# Side-chain swaps in a nanobody against a four-helix bundle

The target was a four-helix bundle protein from Gemmatimonadota.

Target sequence: MLPPVAPYERLAAWRLSYRLVLGVYDATDDFPKHELYGLTSQARRAAFSVVANIAEGSAKRGGPEFRRYLDVALGSITELEVALLLARDRRYLTVESWTALERLRNHAGAVLWRLYQAISRHGHQKP

Starting nanobody sequence: EVQLVESGGGLVQPGGSLRLSCVGSGRLSDILYNGWYRQAPGQEPEFLARISFIGKIYYADSVKGRFTISRDLAKSTVYLQMDYLKPEDTAVYYCNAIGLLTDDEAWGQGTQVTVSS

The predicted pose of the binder on its target:
């Protein structure tokens, strides 16, 4: 029997966002050391904020509170987009690596958006 | 569904080299991790190396410095270059792939590597 799965691990948005965190750490591992507390930190924080807010929101009571956390996560997806764009333009990422990360970020964002919509409907406008 | 086929195994003398290939049916840009593992008779499977979708590489301590993972994106192929081979490297070698956007995991059928004089 495998270990118990935490509730947030059942959410596709969380699993994709966790892969995004792993990708961002891999990508930023080779950034210049002078960026350690700059762009490296900012990208990692934005990526972590996504997965952390999904998990924390899933532990809250009720849909409206969960939705508040998902909204922060959606903002962090966009914050990460800017950080990755800058990393590409500073040549810290190749175009190929940037493209791969952007595919994952965009997909995670899309799934996160669908989760946000589902929670909003559940809380107020259930079909 | 990703399908994987390993090749390049065979018989080699101690100190020799082999290059394994793992050809996938999908694009490598759709794979989170490609990895290499091995299993000798009576032993548990052993992780050897992996390469992520952005090219970051990790090796197990037991093979670091002797084995090199690489890939060819155009051919959807991942390689394991094995140098300074020892009799204890004798095993069936497997590649795997974990999907980038899905939870899918695929394994090849394995290729035999035998190191003996």
């Amino acid at each position: 029997m495998l270990p118990p799965v935490a509730p947030y691990e059942r959410l596709a948005a969380w699993r994709l966002s966790y892969r995004l965190v792993l990708g961002v750490y891999d990508a930023t591992d080779d950034f210049p050391k002078h960026e350690l507390y700059g762009l490296t930190s900012q990208a990692r924080r934005a990526a972590f904020s996504v997965v952390a807010n999904i998990a924390e929101g899933s532990a809250k009571r009720g849909g409206p509170e969960f939705r508040r956390y998902l909204d922060v996560a959606l903002g962090s997806i966009t914050e990460l987009e800017v950080a990755l764009l800058l990393a590409r333009d500073r040549r810290y990422l190749t175009v190929e690596s940037w493209t791969a990360l952007e595919r994952l970020r965009n997909h995670a964002g899309a799934v996160l958006w669908r989760l946000y919509q589902a929670i909003s409907r559940h809380g107020h406008q259930k079909p | 569904e990703v399908q994987l086929v390993e090749s390049g195994g065979g018989l080699v003398q101690p100190g020799g080299s082999l290059r394994l290939s793992c050809v996938g049916s999908g694009r490598l840009s759709d794979i989170l991790y490609n990895g290499w593992y091995r299993q000798a008779p009576g032993q548990e499977p052993e992780f050897l190396a992996r390469i992520s979708f952005i090219g970051k590489i990790y090796y197990a301590d037991s093979v670091k410095g002797r084995f090199t993972i690489s890939r060819d994106l155009a051919k959807s192929t991942v390689y394991l270059q094995m140098d300074y081979l020892k009799p204890e490297d004798t095993a069936v070698y497997y590649c795997n792939a974990i999907g980038l956007l899905t939870d899918d995991e695929a394994w090849g059928q394995g290729t035999q590597v035998t190191v003996s004089s």

All structures and outcomes were computed rather than measured, each effect coming from a comparison of predicted interfaces.

## 1. L32F + L101F

L32F + L101F outperformed the starting nanobody in silico. In the binder's CDR1 loop, L32 had rested against target R19, and F32 reached target L22 as well. In CDR3, F101 kept the leucine's packing on target L104 and H107 and added R103.

The larger rings probably covered more nonpolar surface, which includes the hydrocarbon stems of arginines, though neither swap was tested alone. This candidate became the template, the design on which further swaps were made and against which they were judged.

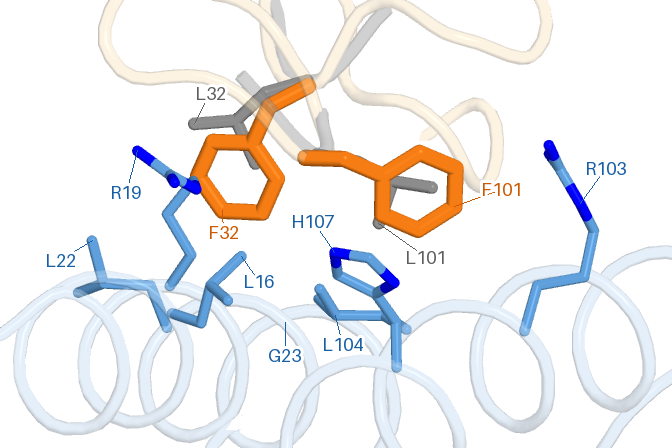
L32F and L101F near target R19, L22, R103, L104 and H107, with old side chains gray, new ones orange and target residues blue. Only one of the repeated predictions is pictured each time, with dashes for its possible hydrogen bonds; the text follows the consensus of the predictions, so the two can differ.

## 2. F53Q + G99I

With F53Q + G99I, predicted affinity fell sharply. In CDR2, F53 had occupied a nonpolar patch formed by target G23, A100, L101 and L104, while G99 in CDR3 only grazed target R19. The candidate could not be placed reliably, leaving its contacts unknown. Polar glutamine may have suited the patch poorly, or isoleucine may have strained the loop. The template was kept.

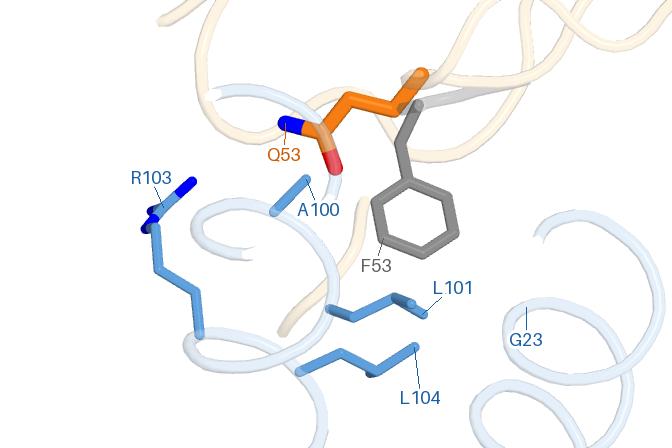
F53Q beside target G23, A100, L101 and L104.

## 3. S29F + F32L

S29F + F32L was computed to be strongly unfavorable and was dropped. L32 still lay against target R19 and L22, but the nanobody shifted. The backbone hydrogen bond at CDR1 position 29 moved from target R103 to R19, and binder D30 traded its salt bridge with R103 for one with R15. Binder F53 also left target A100. The new contacts apparently did not make up for the old arrangement.

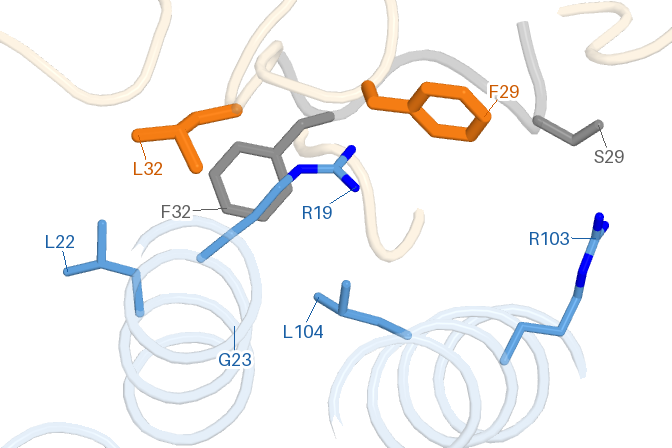
S29F and F32L with target R19, L22 and R103.

## 4. F32I + F53L + I54S

The candidate F32I + F53L + I54S badly underperformed the template in silico. It removed the rings at binder positions 32 and 53, along with the CDR2 isoleucine that had leaned on target D26, A27 and S97. No trustworthy pose emerged. Losing so much nonpolar bulk was a plausible cause, but no single swap could be blamed, and none was kept.

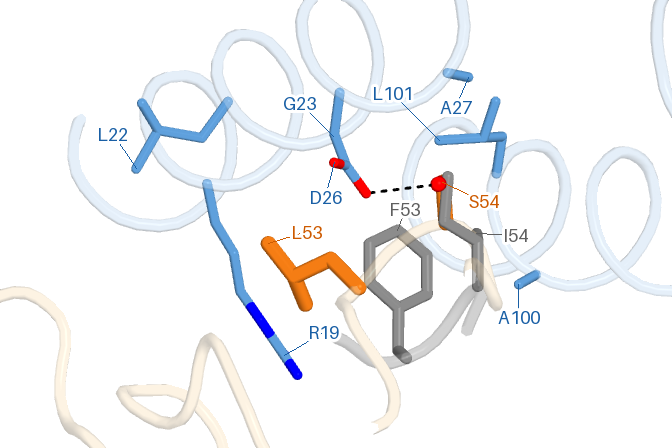
F53L and I54S near target G23, D26, A27, A100 and L101.

## 5. D30Y + F53L

Predicted affinity fell steeply for D30Y + F53L, so the template stood. Binder D30 had paired with the positive charge of target R103, whereas neutral Y30 found no lasting partner. The neighboring backbone bond from S29 to R103 vanished too. Binder L53 still touched target A100 and L101 but missed G23 and L104, suggesting that leucine was too small to span the patch.

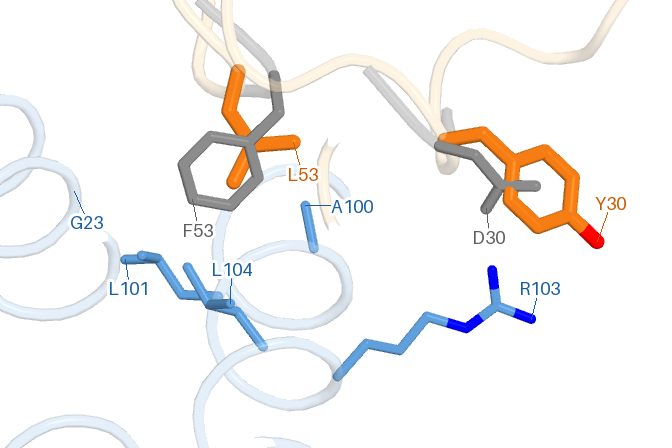
D30Y and F53L with target G23, A100, L101, R103 and L104.

## 6. F32L + K56M + L100S

Combining F32L + K56M + L100S was computed to be highly unfavorable. In CDR2, K56 had formed salt bridges with target D29 and D30; uncharged methionine merely lay against target D26, A27 and D30. Binder L32 lost target R19, and S100 in CDR3 gave up both the backbone bond to R19 and the packing on target L104. The nanobody slid, with CDR1 leaving target R103 for R15 and R19. Several anchors had probably weakened together, and the candidate was discarded.

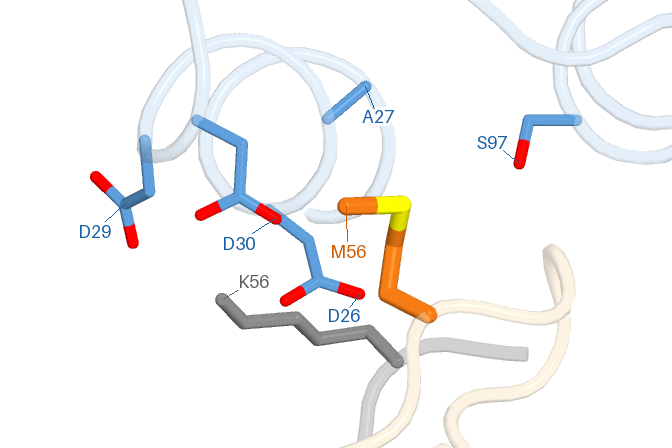
K56M beside target D26, A27, D29 and D30.

## 7. L100F + F101L

L100F + F101L underperformed by a wide margin in silico and was set aside. Binder F100 still met target L104 but lacked the backbone bond to R19. Binder L101 turned to target L16, away from R103, L104 and H107, and binder D103 lost its salt bridge to R19. Since the loop's composition was unchanged, the order of ring and leucine seemed to matter.

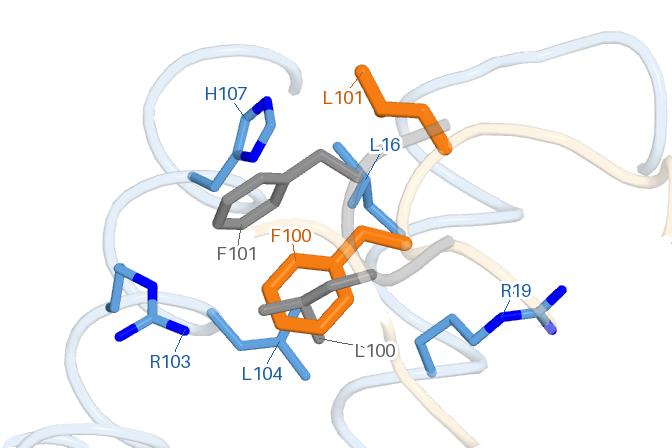
L100F and F101L near target L16, R19, L104 and H107, with the old binder laid onto the new pose.

## 8. F101S + D103Q

F101S + D103Q brought a large fall in predicted affinity. Little S101 only brushed the target where the ring had packed. In CDR3, D103 had bridged target R15 and R19, but neutral glutamine kept just the packing on R15. CDR1 also lost its bonds to target R103. Reduced packing and lost charge pairing could both have contributed, and the template stayed.

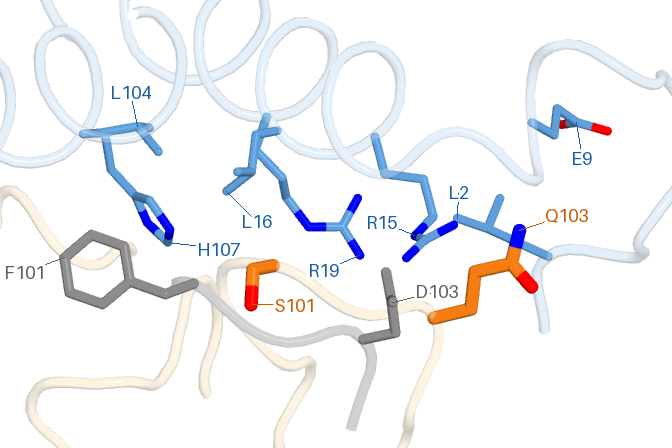
F101S and D103Q with target R15, L16, R19, L104 and H107.

## 9. S29F + F32L + F101L

In silico, S29F + F32L + F101L greatly underperformed the template, which was retained. Restoring the original leucines cost the contacts with target L22 and R103 that the rings had added. Binder F29 lost the backbone bond to R103 and found no steady replacement. A ring at position 29 apparently could not stand in for those at 32 and 101.

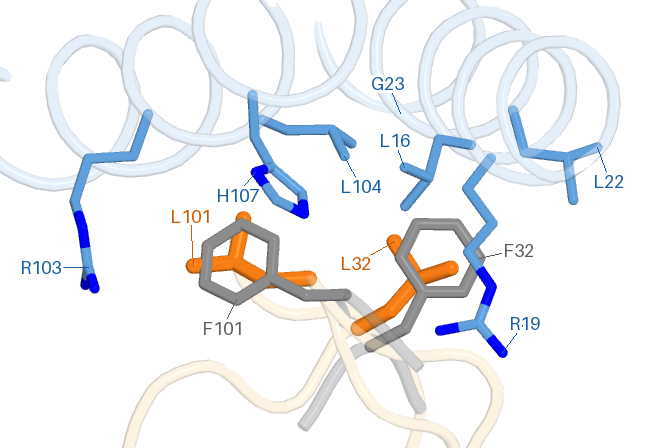
F32L and F101L near target R19, L22, R103, L104 and H107.

## 10. F32E + D103E

The pair F32E + D103E was computed to be very unfavorable and was not adopted. Binder E32 gained a salt bridge to target R19 but left L22. Binder E103 kept the bridges to R15 and R19, while its neighbor T102 lost a backbone bond to R19. The contacts did not fully explain so large a drop. Charged groups must shed water to pair, so an added salt bridge may have been poor compensation for a ring.

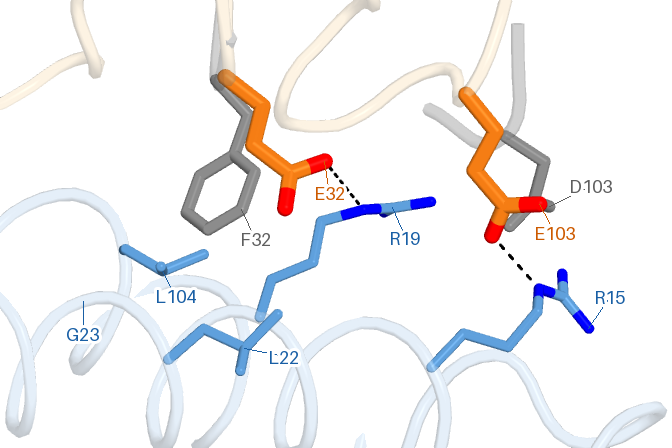
F32E and D103E with target R15, R19 and L22.

## 11. S29N + F32P + F101Y

Predicted affinity fell far below the template's with S29N + F32P + F101Y. Neither N29 nor P32 held on to the target, and proline may have distorted CDR1 by restricting its backbone. Y101, which added a hydroxyl to the ring, kept target R103 and H107 but lost L104. The backbone bond from binder L100 to target R19 also disappeared. All three swaps were dropped.

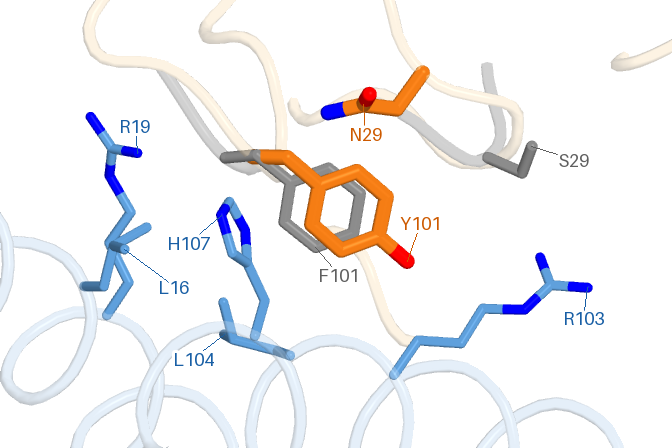
S29N and F101Y near target R103, L104 and H107.

## 12. F53V + L100D

F53V + L100D underperformed severely in silico, leaving the template in place. V53 scarcely reached the patch that phenylalanine had filled. Binder D100 lost the leucine's hold on target R19 and L104 and only skimmed H107. The pose moved, separating binder D30 and F101 from target R103. Valine was probably too short, and aspartate a poor partner for a nonpolar surface.

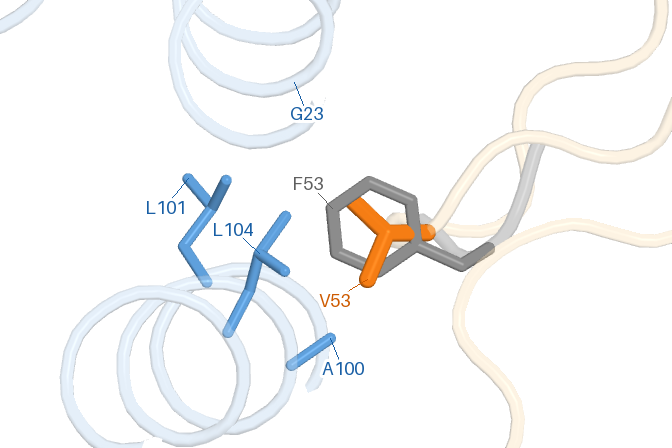
F53V beside target G23, A100, L101 and L104.

## 13. S29E + N34V + I54V

With S29E + N34V + I54V, predicted affinity rose. The shorter V54 stayed against target D26 and A27, gained target L101, and made a backbone hydrogen bond to S97 in place of packing there. Binder E29 preserved the backbone bond to target R103, while CDR1 position 34 had no stable contact before or after.

Valine may have let CDR2 settle closer, and glutamate may have suited the nearby arginine, although no salt bridge appeared. The contributions could not be separated, and all three swaps entered the template.

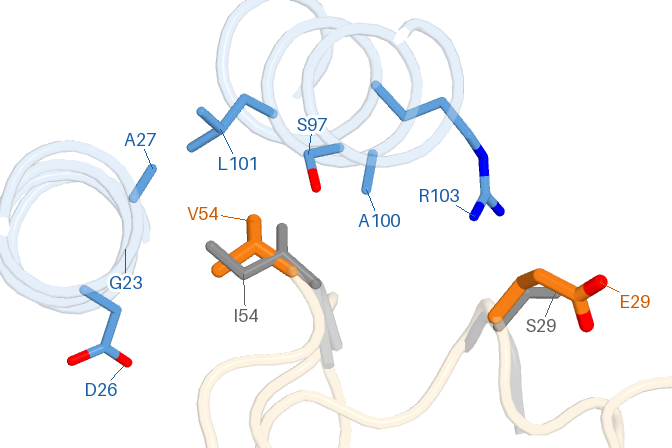
S29E and I54V with target D26, A27, S97, L101 and R103.

## 14. I31L + S52R

I31L + S52R was computed to be favorable. In CDR2, S52 had hardly reached target D26, whereas the long, positive R52 formed a salt bridge with it. Binder K56 meanwhile lost its bridge to target D30. Position 31 in CDR1 made no steady contact with either side chain. The new charge pair was the likelier explanation, but an indirect effect of L31 remained possible. This candidate became the template.

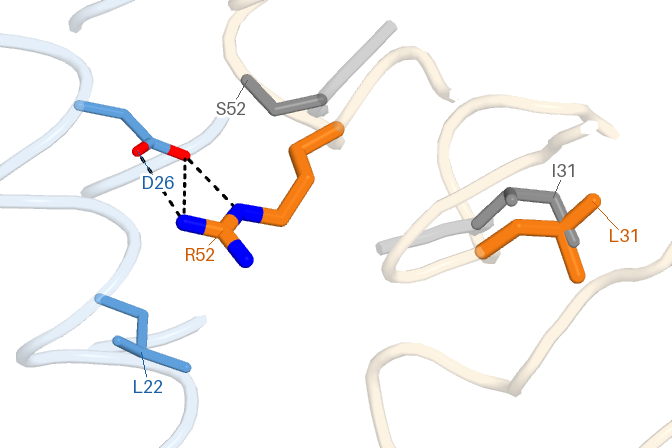
I31L and S52R near target L22 and D26.

## 15. R52P + L100S + F101W

Against the updated template, R52P + L100S + F101W underperformed heavily in silico and was rejected. The swaps removed the charge that paired with target D26, took away the leucine on target L104, and enlarged the ring beside target H107. The modelled complex was too uncertain to show new contacts, so whether tryptophan alone could fit was left open.

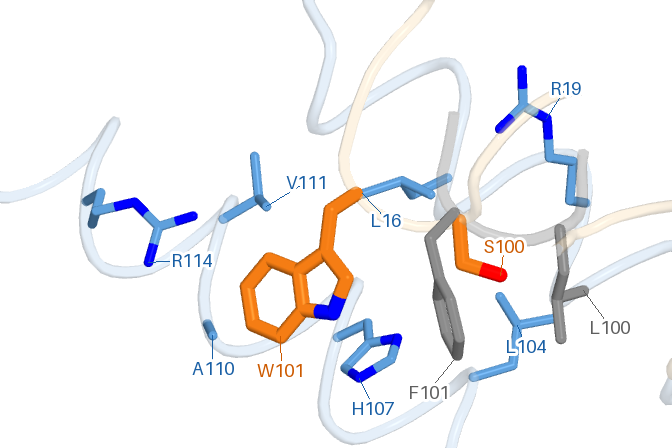
L100S and F101W with target L16, R19, L104 and H107.

## 16. K56R + F101A

A steep fall in predicted affinity followed K56R + F101A. The nanobody took a different pose, in which R56, though still positive, lost the lysine's contacts with target D26 and D29. A101 only grazed target A12, L16 and H107. Removing the ring may have unseated the binder, so this was no clean test of arginine against lysine. Neither swap was kept.

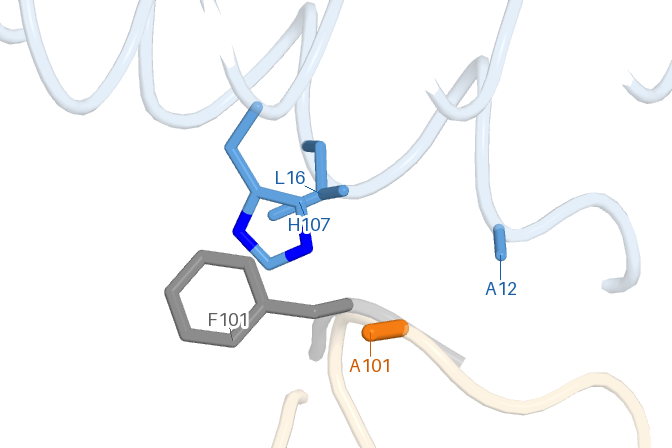
F101A near target A12, L16 and H107, with the old binder laid onto the new pose.

## 17. V54A + F101Y

V54A + F101Y was computed to be unfavorable, and the template held. Binder A54 kept target L101 and the backbone bond to S97 but no longer reached D26 or A27. Y101 retained target L104 and H107 while losing R103. The binder's framework gained contacts with target E96, a salt bridge from R71 and packing from L73, but these apparently did not offset the thinner packing in the loops.

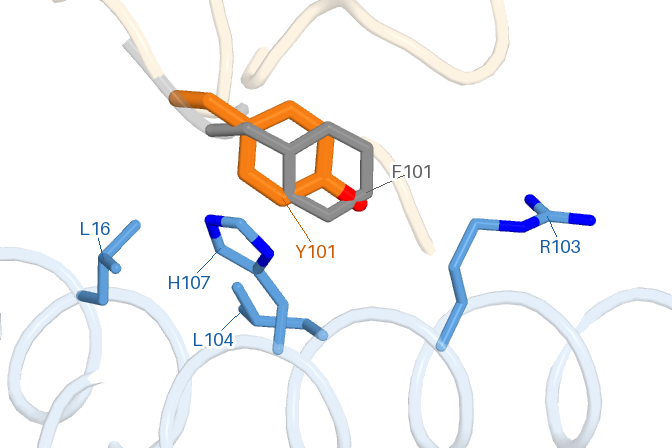
F101Y beside target R103, L104 and H107.

## 18. F53Y + K56T

For F53Y + K56T, predicted affinity fell drastically, and no dependable pose was found. Tyrosine may have forced a hydroxyl into the nonpolar patch around target A100 and L101, while threonine lacked the charge with which binder K56 had engaged target D29. Either could have been responsible, and neither was carried forward.

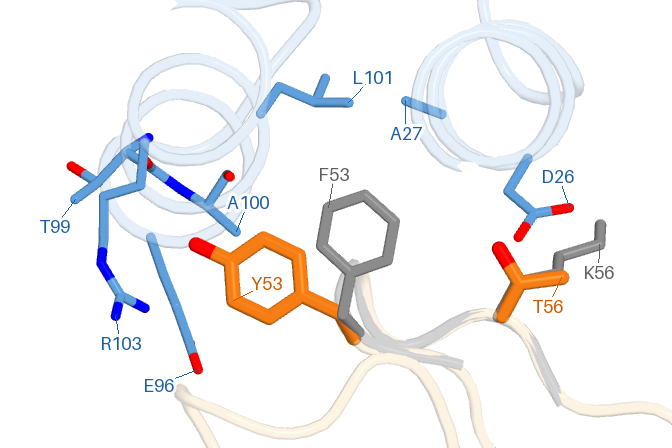
F53Y and K56T near target D26, A27, A100 and L101, with the variant laid onto the earlier design's pose.

## The resulting design

Candidate 14 was the best overall and far outperformed the starting nanobody in silico, with a confidently predicted interface. It carried S29E + I31L + L32F + N34V + S52R + I54V + L101F.

Final nanobody sequence: EVQLVESGGGLVQPGGSLRLSCVGSGRLEDLFYVGWYRQAPGQEPEFLARIRFVGKIYYADSVKGRFTISRDLAKSTVYLQMDYLKPEDTAVYYCNAIGLFTDDEAWGQGTQVTVSS

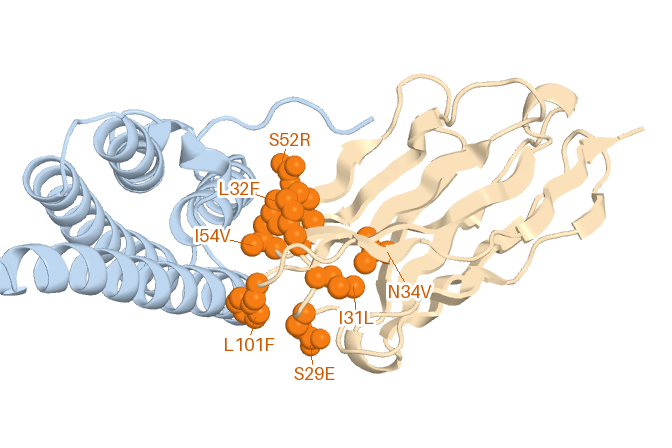
The whole final complex, with the target pale blue, the binder pale orange and side chains that differ from the start as orange spheres.

## What this target wants from a binder

Because swaps always came in groups, preferences at single positions are inferences. The predictions favored a nonpolar center built on three binder phenylalanines: F53 on target G23, A100, L101 and L104, F32 on target R19 and L22, and F101 on target R103, L104 and H107. Beside them, the binder's aliphatic V54 and L100 added packing and backbone hydrogen bonds.

Around that center, the predictions favored complementary charges. Positive R52 and K56 on the binder met target D26 and D29, with binder Y58 also hydrogen-bonding to D26. Among the binder's acidic residues, D30 paired with target R103, and D103 with target R15 and R19.

Candidates fared worse in silico when they shrank the three rings or added a hydroxyl at 53 or 101, made binder position 100 polar, put phenylalanine at 29, or neutralized binder D30, K56 or D103. The predictions rewarded a new salt bridge when the nonpolar packing stayed intact, but not when packing was given up along the way.